Researcher: What surface of the target does this binder cover?

Modeller: Mostly a set of strands bearing hydrophobic side chains and histidines, along with a neighbouring charged helix and some loops. The target is a bacterial HMA domain-containing protein. Every structure and every effect on binding here is computed by a prediction model, and none is measured.

Researcher: The target sequence is: MRKTALITLVLSSLLFFGCNTGTSEKNNSGSKSENMESSTQHNQEVHAMINVSGSCEMCKDRIEKTALEVQGVTLASWEMDNQTLHLHYNPEKTTEDEISKALAAVGHDTDKYKADQATYDALPSCCKYRE

The starting design, a 94-residue minibinder, is: SSEEERRMLFNKAIVLANEIKNKLPDDRRAVRAAEVLIELGEEDYEDEEILFELKFLKDVFKYLAKERPEAKEGLEKLIKVIEELIEVVKRRLQ

For the first trial, what happens to binding if we go with R32K and F52W?

Modeller: It is predicted to get far weaker, so the start remains the running best. The binder's R32, in helix 2, forms a salt bridge with target E45 and rests on L75, while its F52, in helix 3, lies against target M49 and H86. The variant has no reliable placement. Lysine shortens the charge's reach and tryptophan adds bulk, but their effects cannot be separated.

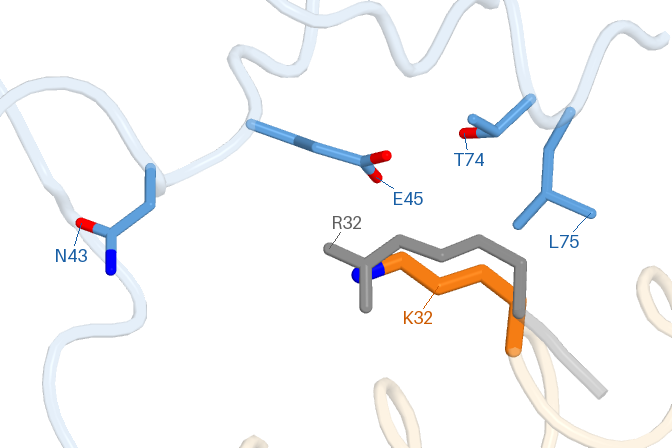
R32K near target N43, E45, T74 and L75, with the old side chain gray, the new one orange and target residues blue. In every panel, a dashed line is a polar contact in that particular model; a bond that most other predictions lack is treated as absent in the text.

Researcher: Rate D44S as positive, negative, or null for affinity.

Modeller: Null, by the prediction, so D44 stays. This binder loop residue only grazes target R2 and K3. Serine hydrogen-bonds to the backbone of target M1 in a shifted pose, but that bond brings no evident advantage.

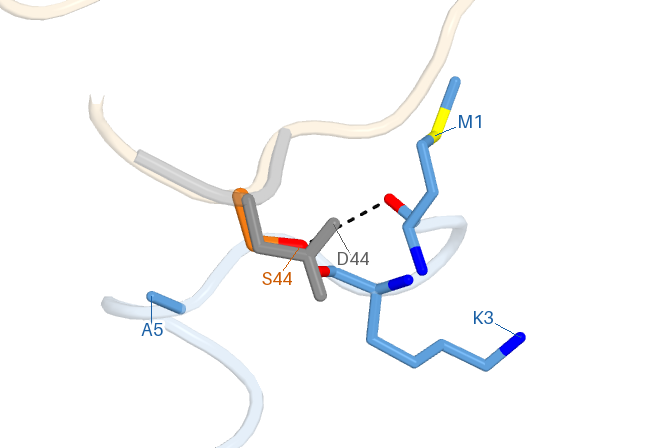
D44S near target M1, K3 and A5, with the old binder laid onto the new pose.

Researcher: Would the F52I variant be preferred over the running best for engaging the target?

Modeller: Yes, it is predicted to bind better, and F52I is carried forward. Phenylalanine sits against target M49 and H86, whereas isoleucine just brushes them and the binder moves. Lighter contact does not itself explain a gain, though a smaller hydrophobic side chain may let helix 3 settle more comfortably.

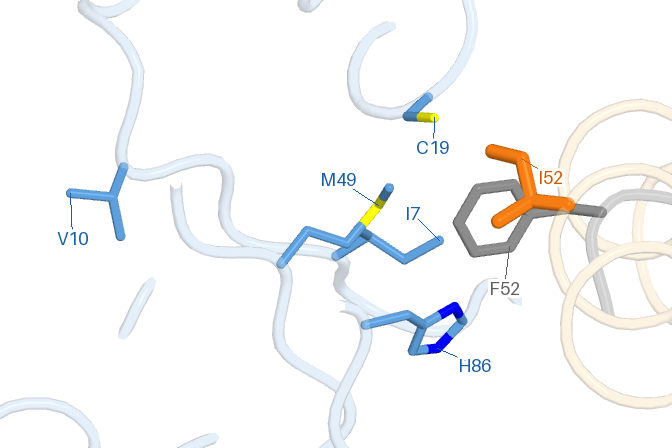
F52I with target I7, V10, C19, M49 and H86.

Researcher: I'm thinking about F56Y for the binder. Worth it?

Modeller: Probably not; binding is predicted to fall sharply, and the edit is dropped. F56, in helix 3, covers a strand patch made of target L75, A76, S77, H86 and H88. With tyrosine, no dependable pose emerges. Its added hydroxyl may lack room or a hydrogen-bond partner there.

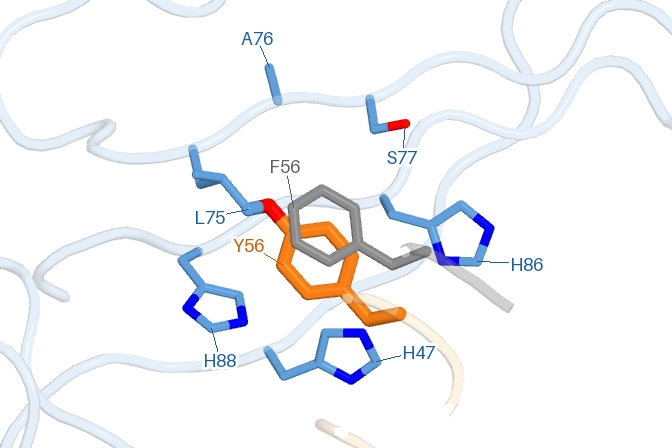
F56Y with target H47, L75, A76, S77, H86 and H88.

Researcher: What happens to binding with D44N?

Modeller: Nothing really; the prediction is roughly unchanged, so D44 remains. In the running best it leans on target M1. The neutral asparagine holds no consistent contact, the pose changes, and binder R32 loses its packing against target E45, all at little apparent cost.

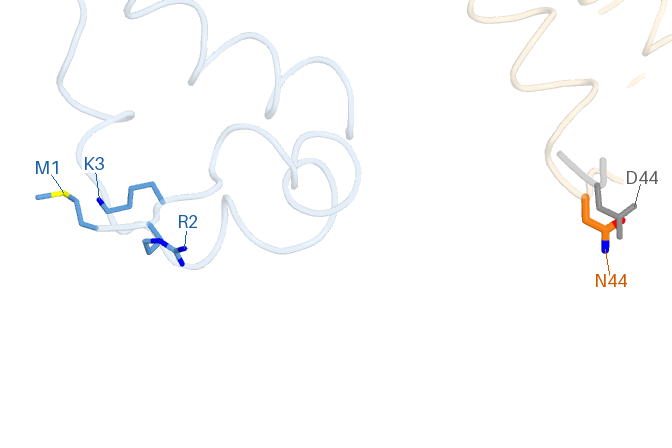
D44N with target M1, R2 and K3.

Researcher: Is E53L positive, negative, or null for affinity?

Modeller: Strongly negative in the prediction, so we keep E53. From helix 3, this glutamate hydrogen-bonds to target H47 and H88. Leucine's side chain cannot make those bonds, and the variant's position on the target is uncertain. I infer that these histidines need a polar partner here.

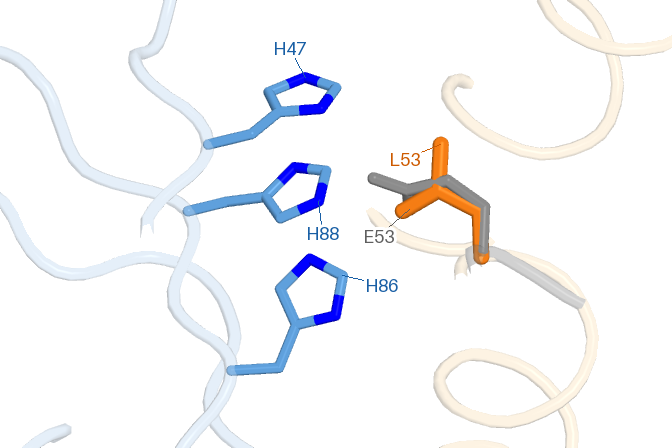
E53L near target H47, H86 and H88, with the variant laid onto the earlier design's pose.

Researcher: Would a variant with F56T and D59P be preferred over the running best?

Modeller: No, the running best is expected to bind far better and stays. Binder F56 covers the strand patch, and D59, a turn further along, makes a salt bridge to target K60 and a hydrogen bond to S77. The variant cannot be placed with confidence. Threonine offers less hydrophobic surface, and proline removes the charge and may distort helix 3. Either could be responsible.

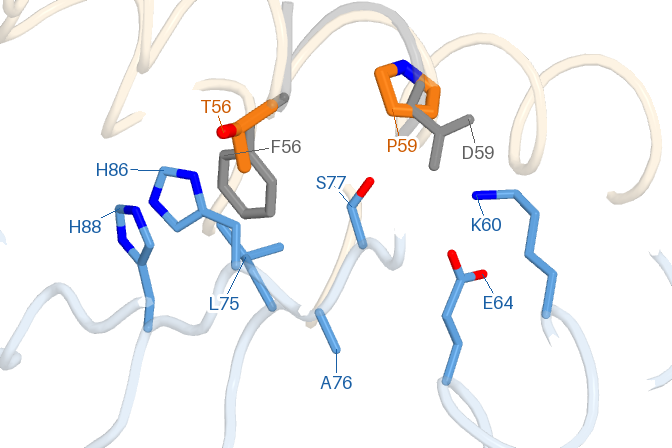
F56T and D59P laid onto the earlier design's pose, with target residues including K60, L75, S77 and H88.

Researcher: How about F56M? Is it worth making?

Modeller: Probably, yes. A large gain in binding is predicted, and F56M joins F52I in the running best. Methionine meets the same target residues as the ring: L75, A76, S77, H86 and H88. As the pose adjusts, binder R32 trades packing against target E45 for T74, and binder A33 leaves target L75. A flexible hydrophobic chain plausibly follows this surface better than a rigid ring.

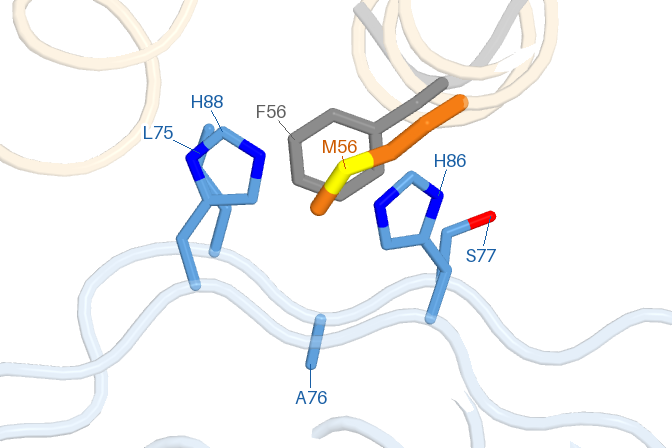
F56M with target L75, A76, S77, H86 and H88.

Researcher: What happens to binding if we go with R32M?

Modeller: Modelled binding gets much weaker, so R32 is retained. Arginine pairs with target E45 and lies along T74 and L75. Methionine touches E45 and T74 in an altered pose, without the salt bridge or the L75 contact. Losing polar bonding, packing against L75, or both may account for the fall.

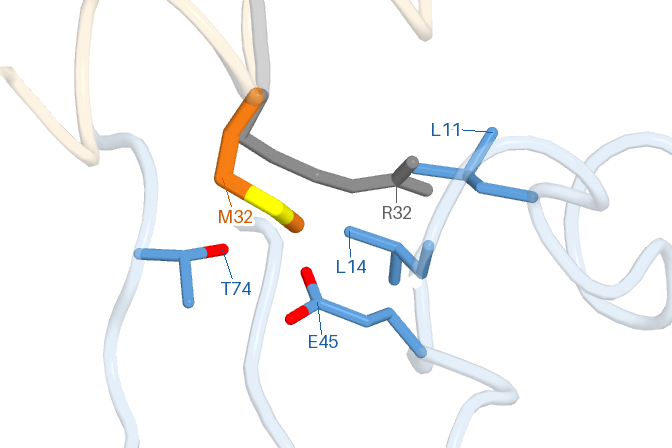
R32M near target L11, L14, E45 and T74, with the old binder laid onto the new pose.

Researcher: Rate R32N for affinity: positive, negative, or null?

Modeller: Null is the prediction, and the running best stands. Asparagine also gives up the salt bridge, but it hydrogen-bonds to the backbone of target T74 and contacts H42 and L75. The binder repositions, bringing its E35 and V36 against target H42, with a hydrogen bond from E35. The salt bridge thus seems replaceable when other contacts compensate.

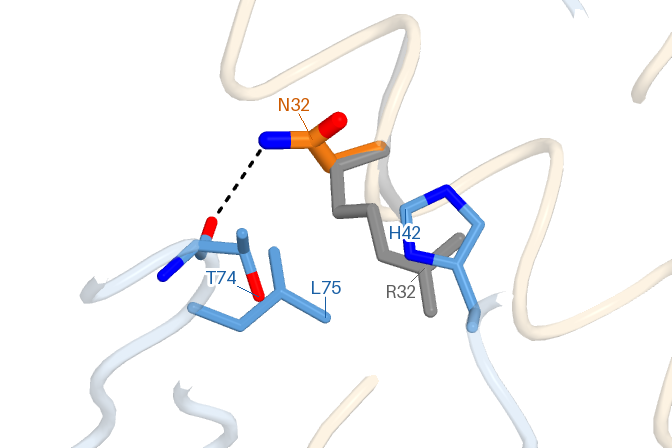
R32N near target H42, T74 and L75, with the old binder laid onto the new pose.

Researcher: Would E46D be preferred for engaging the target?

Modeller: No; neither version is predicted to bind better, so E46 stays. Neither acid holds a lasting target contact from this binder loop, which may be why length matters little. Binder R32 regains packing against target E45 without evident benefit.

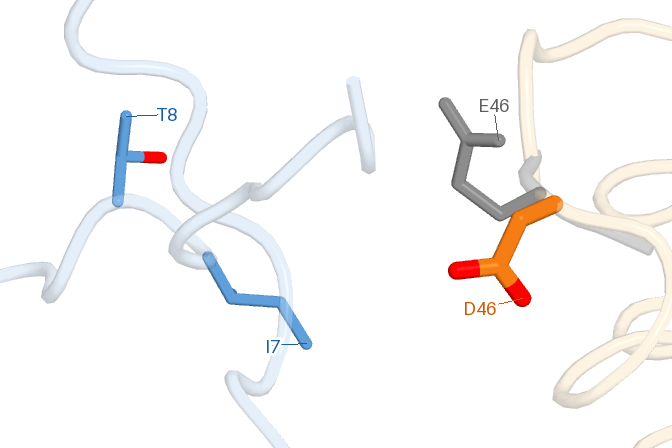
E46D with target I7 and T8.

Researcher: I'm considering D59E. Worth it?

Modeller: Probably not; predicted binding drops steeply, and D59 is kept. Aspartate bonds to target K60 and S77 while sitting near the like charge of target E64. Glutamate only skims S77 in a displaced pose, and the salt bridge is gone. Since the charge is the same, the extra methylene probably spoils the geometry.

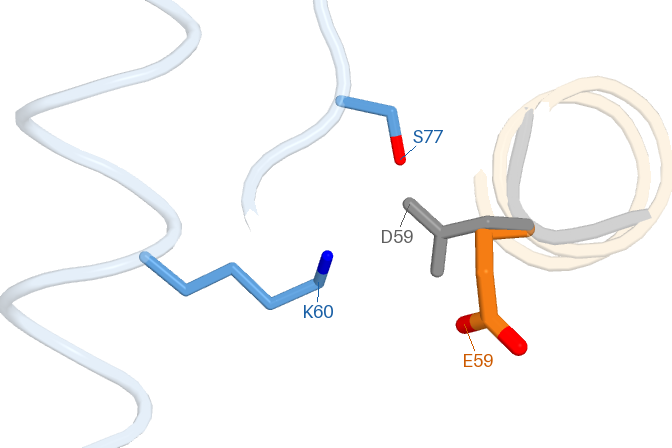
D59E near target K60 and S77, with the old binder laid onto the new pose.

Researcher: What does D44P do to binding?

Modeller: Very little in the prediction, and it is not adopted. Binder D44 now scarcely reaches target R2, and proline has no stable contact in the shifted pose. With serine, asparagine and proline all tolerated, this loop position appears to contribute little.

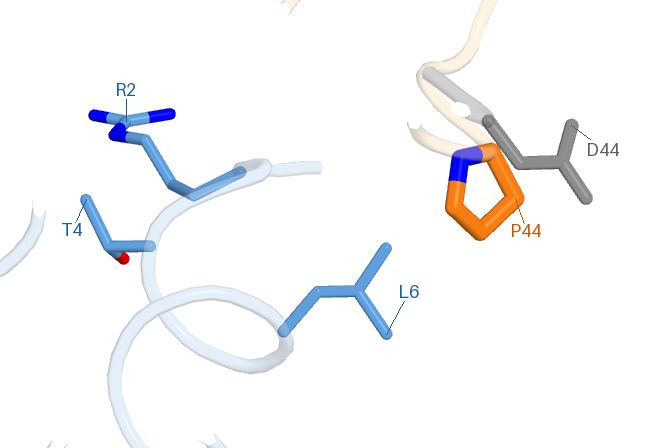
D44P with target R2, T4 and L6.

Researcher: Rate E39K together with I52Q as positive, negative, or null.

Modeller: Negative for predicted affinity, so neither is kept. E39, in binder helix 2, forms a salt bridge with target K3, whereas lysine reverses the charge and merely grazes target N43. Binder I52 lightly touches target M49 and H86, and glutamine puts a polar side chain against M49. The lost charge pair is a plausible cause, but this trial does not isolate it.

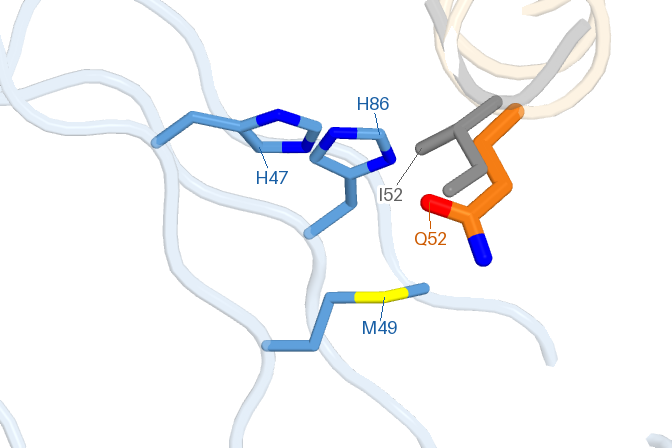
I52Q with target H47, M49 and H86.

Researcher: Would the M56E variant be preferred over the running best?

Modeller: No, the running best is predicted to bind far better, and M56 remains. Methionine spans the target patch around L75 and H88, while glutamate yields no trustworthy pose. Burying a carboxylate means stripping away its water, a cost this patch probably cannot repay.

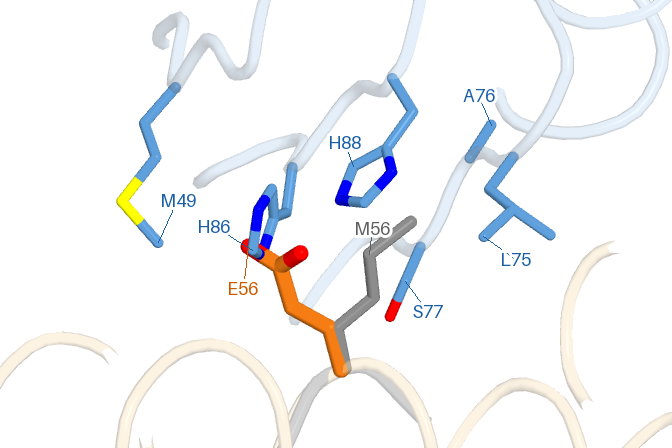
M56E laid onto the earlier design's pose, with target M49, L75, A76, S77, H86 and H88.

Researcher: I'm thinking about V36A with L57M. Worth it?

Modeller: Probably not; binding is predicted to fall, so both are set aside. V36, in binder helix 2, nestles against target L75 and H88, which alanine hardly reaches. In helix 3, L57 brushes target L75, and methionine brushes both L75 and H88. The pose moves, and binder M56 gains contact with target L87. Thinner packing at position 36 could explain the loss, though L57M may contribute.

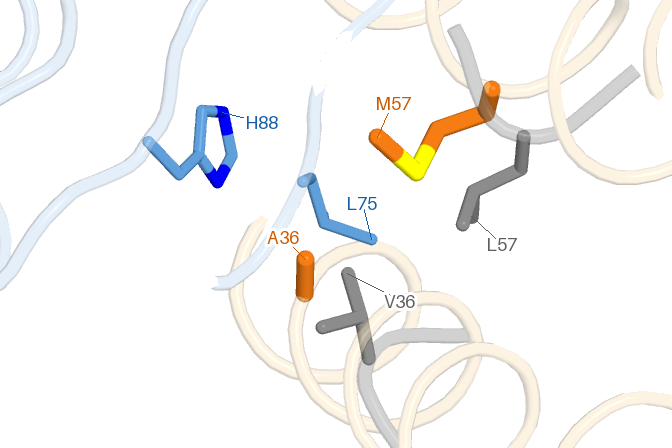
V36A and L57M with target L75 and H88.

Researcher: What happens to binding if we go with E49M?

Modeller: It is expected to stay about the same, so E49 remains. This residue in binder helix 3 has only glancing contact with target I7 and H47, and methionine just skims H47. The pose shifts and binder R32 picks up packing against target E45, but the new hydrophobic side chain apparently finds little to cover.

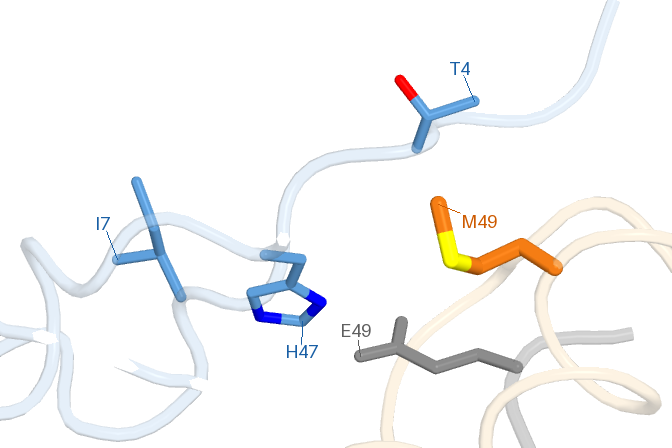
E49M with target T4, I7 and H47.

Researcher: Rate R29V plus Y63R as positive, negative, or null for affinity.

Modeller: Positive, according to the prediction, and both are carried forward. In binder helix 2, valine keeps the contact that arginine makes with target L68. In helix 3, Y63 hardly meets target D61, whereas R63 forms a salt bridge with target E64. Binder R28 also gains hydrogen bonds to the backbones of target L68 and V73, and binder M56 reaches target L87. The new charge pair suits this acidic spot, but neither edit can be credited alone.

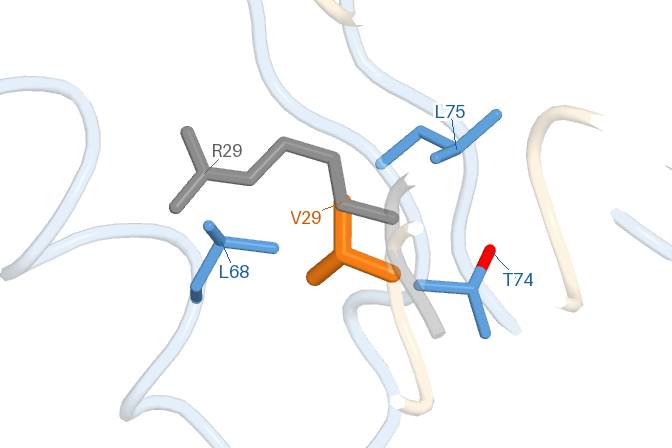
R29V with target L68, T74 and L75.

Researcher: Which design ranks best overall?

Modeller: The one carrying R29V, F52I, F56M and Y63R. It is predicted to bind far better than the start, with a confidently modelled interface. Its sequence is: SSEEERRMLFNKAIVLANEIKNKLPDDRVAVRAAEVLIELGEEDYEDEEILIELKMLKDVFKRLAKERPEAKEGLEKLIKVIEELIEVVKRRLQ

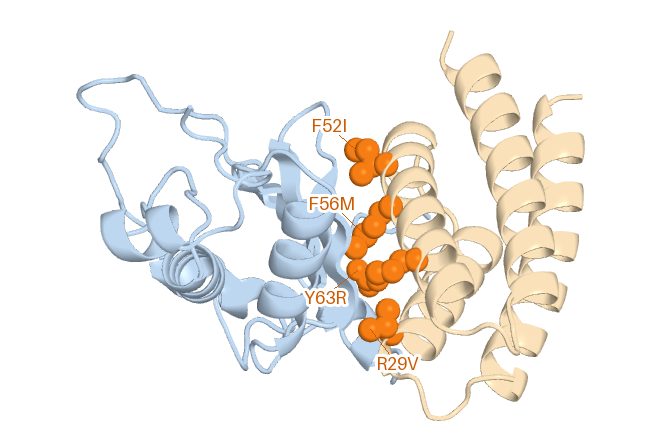
The whole final complex, with the target pale blue, the binder pale orange and side chains that differ from the start as orange spheres.

Researcher: So what does this target want from a binder?

Modeller: The predictions favor an interface built on binder helix 3. Position 56 does best with a flexible hydrophobic methionine on the target's strands. It is flanked by E53, which hydrogen-bonds to target H47, H86 and H88 in the final design, and by the short acid D59, which meets target K60 and S77. At binder position 52, isoleucine is preferred to phenylalanine.

On helix 2, position 32 suits a polar side chain that also reaches target L75, either arginine or asparagine. Paired edits give more tentative support to binder V29 and V36 for packing, E39 for target K3, and R63 for target E64. Binder positions 44, 46 and 49 are indifferent to the replacements tried.

The predictions argue against tyrosine or glutamate at 56, leucine at 53, methionine at 32, and lengthening the acid at 59.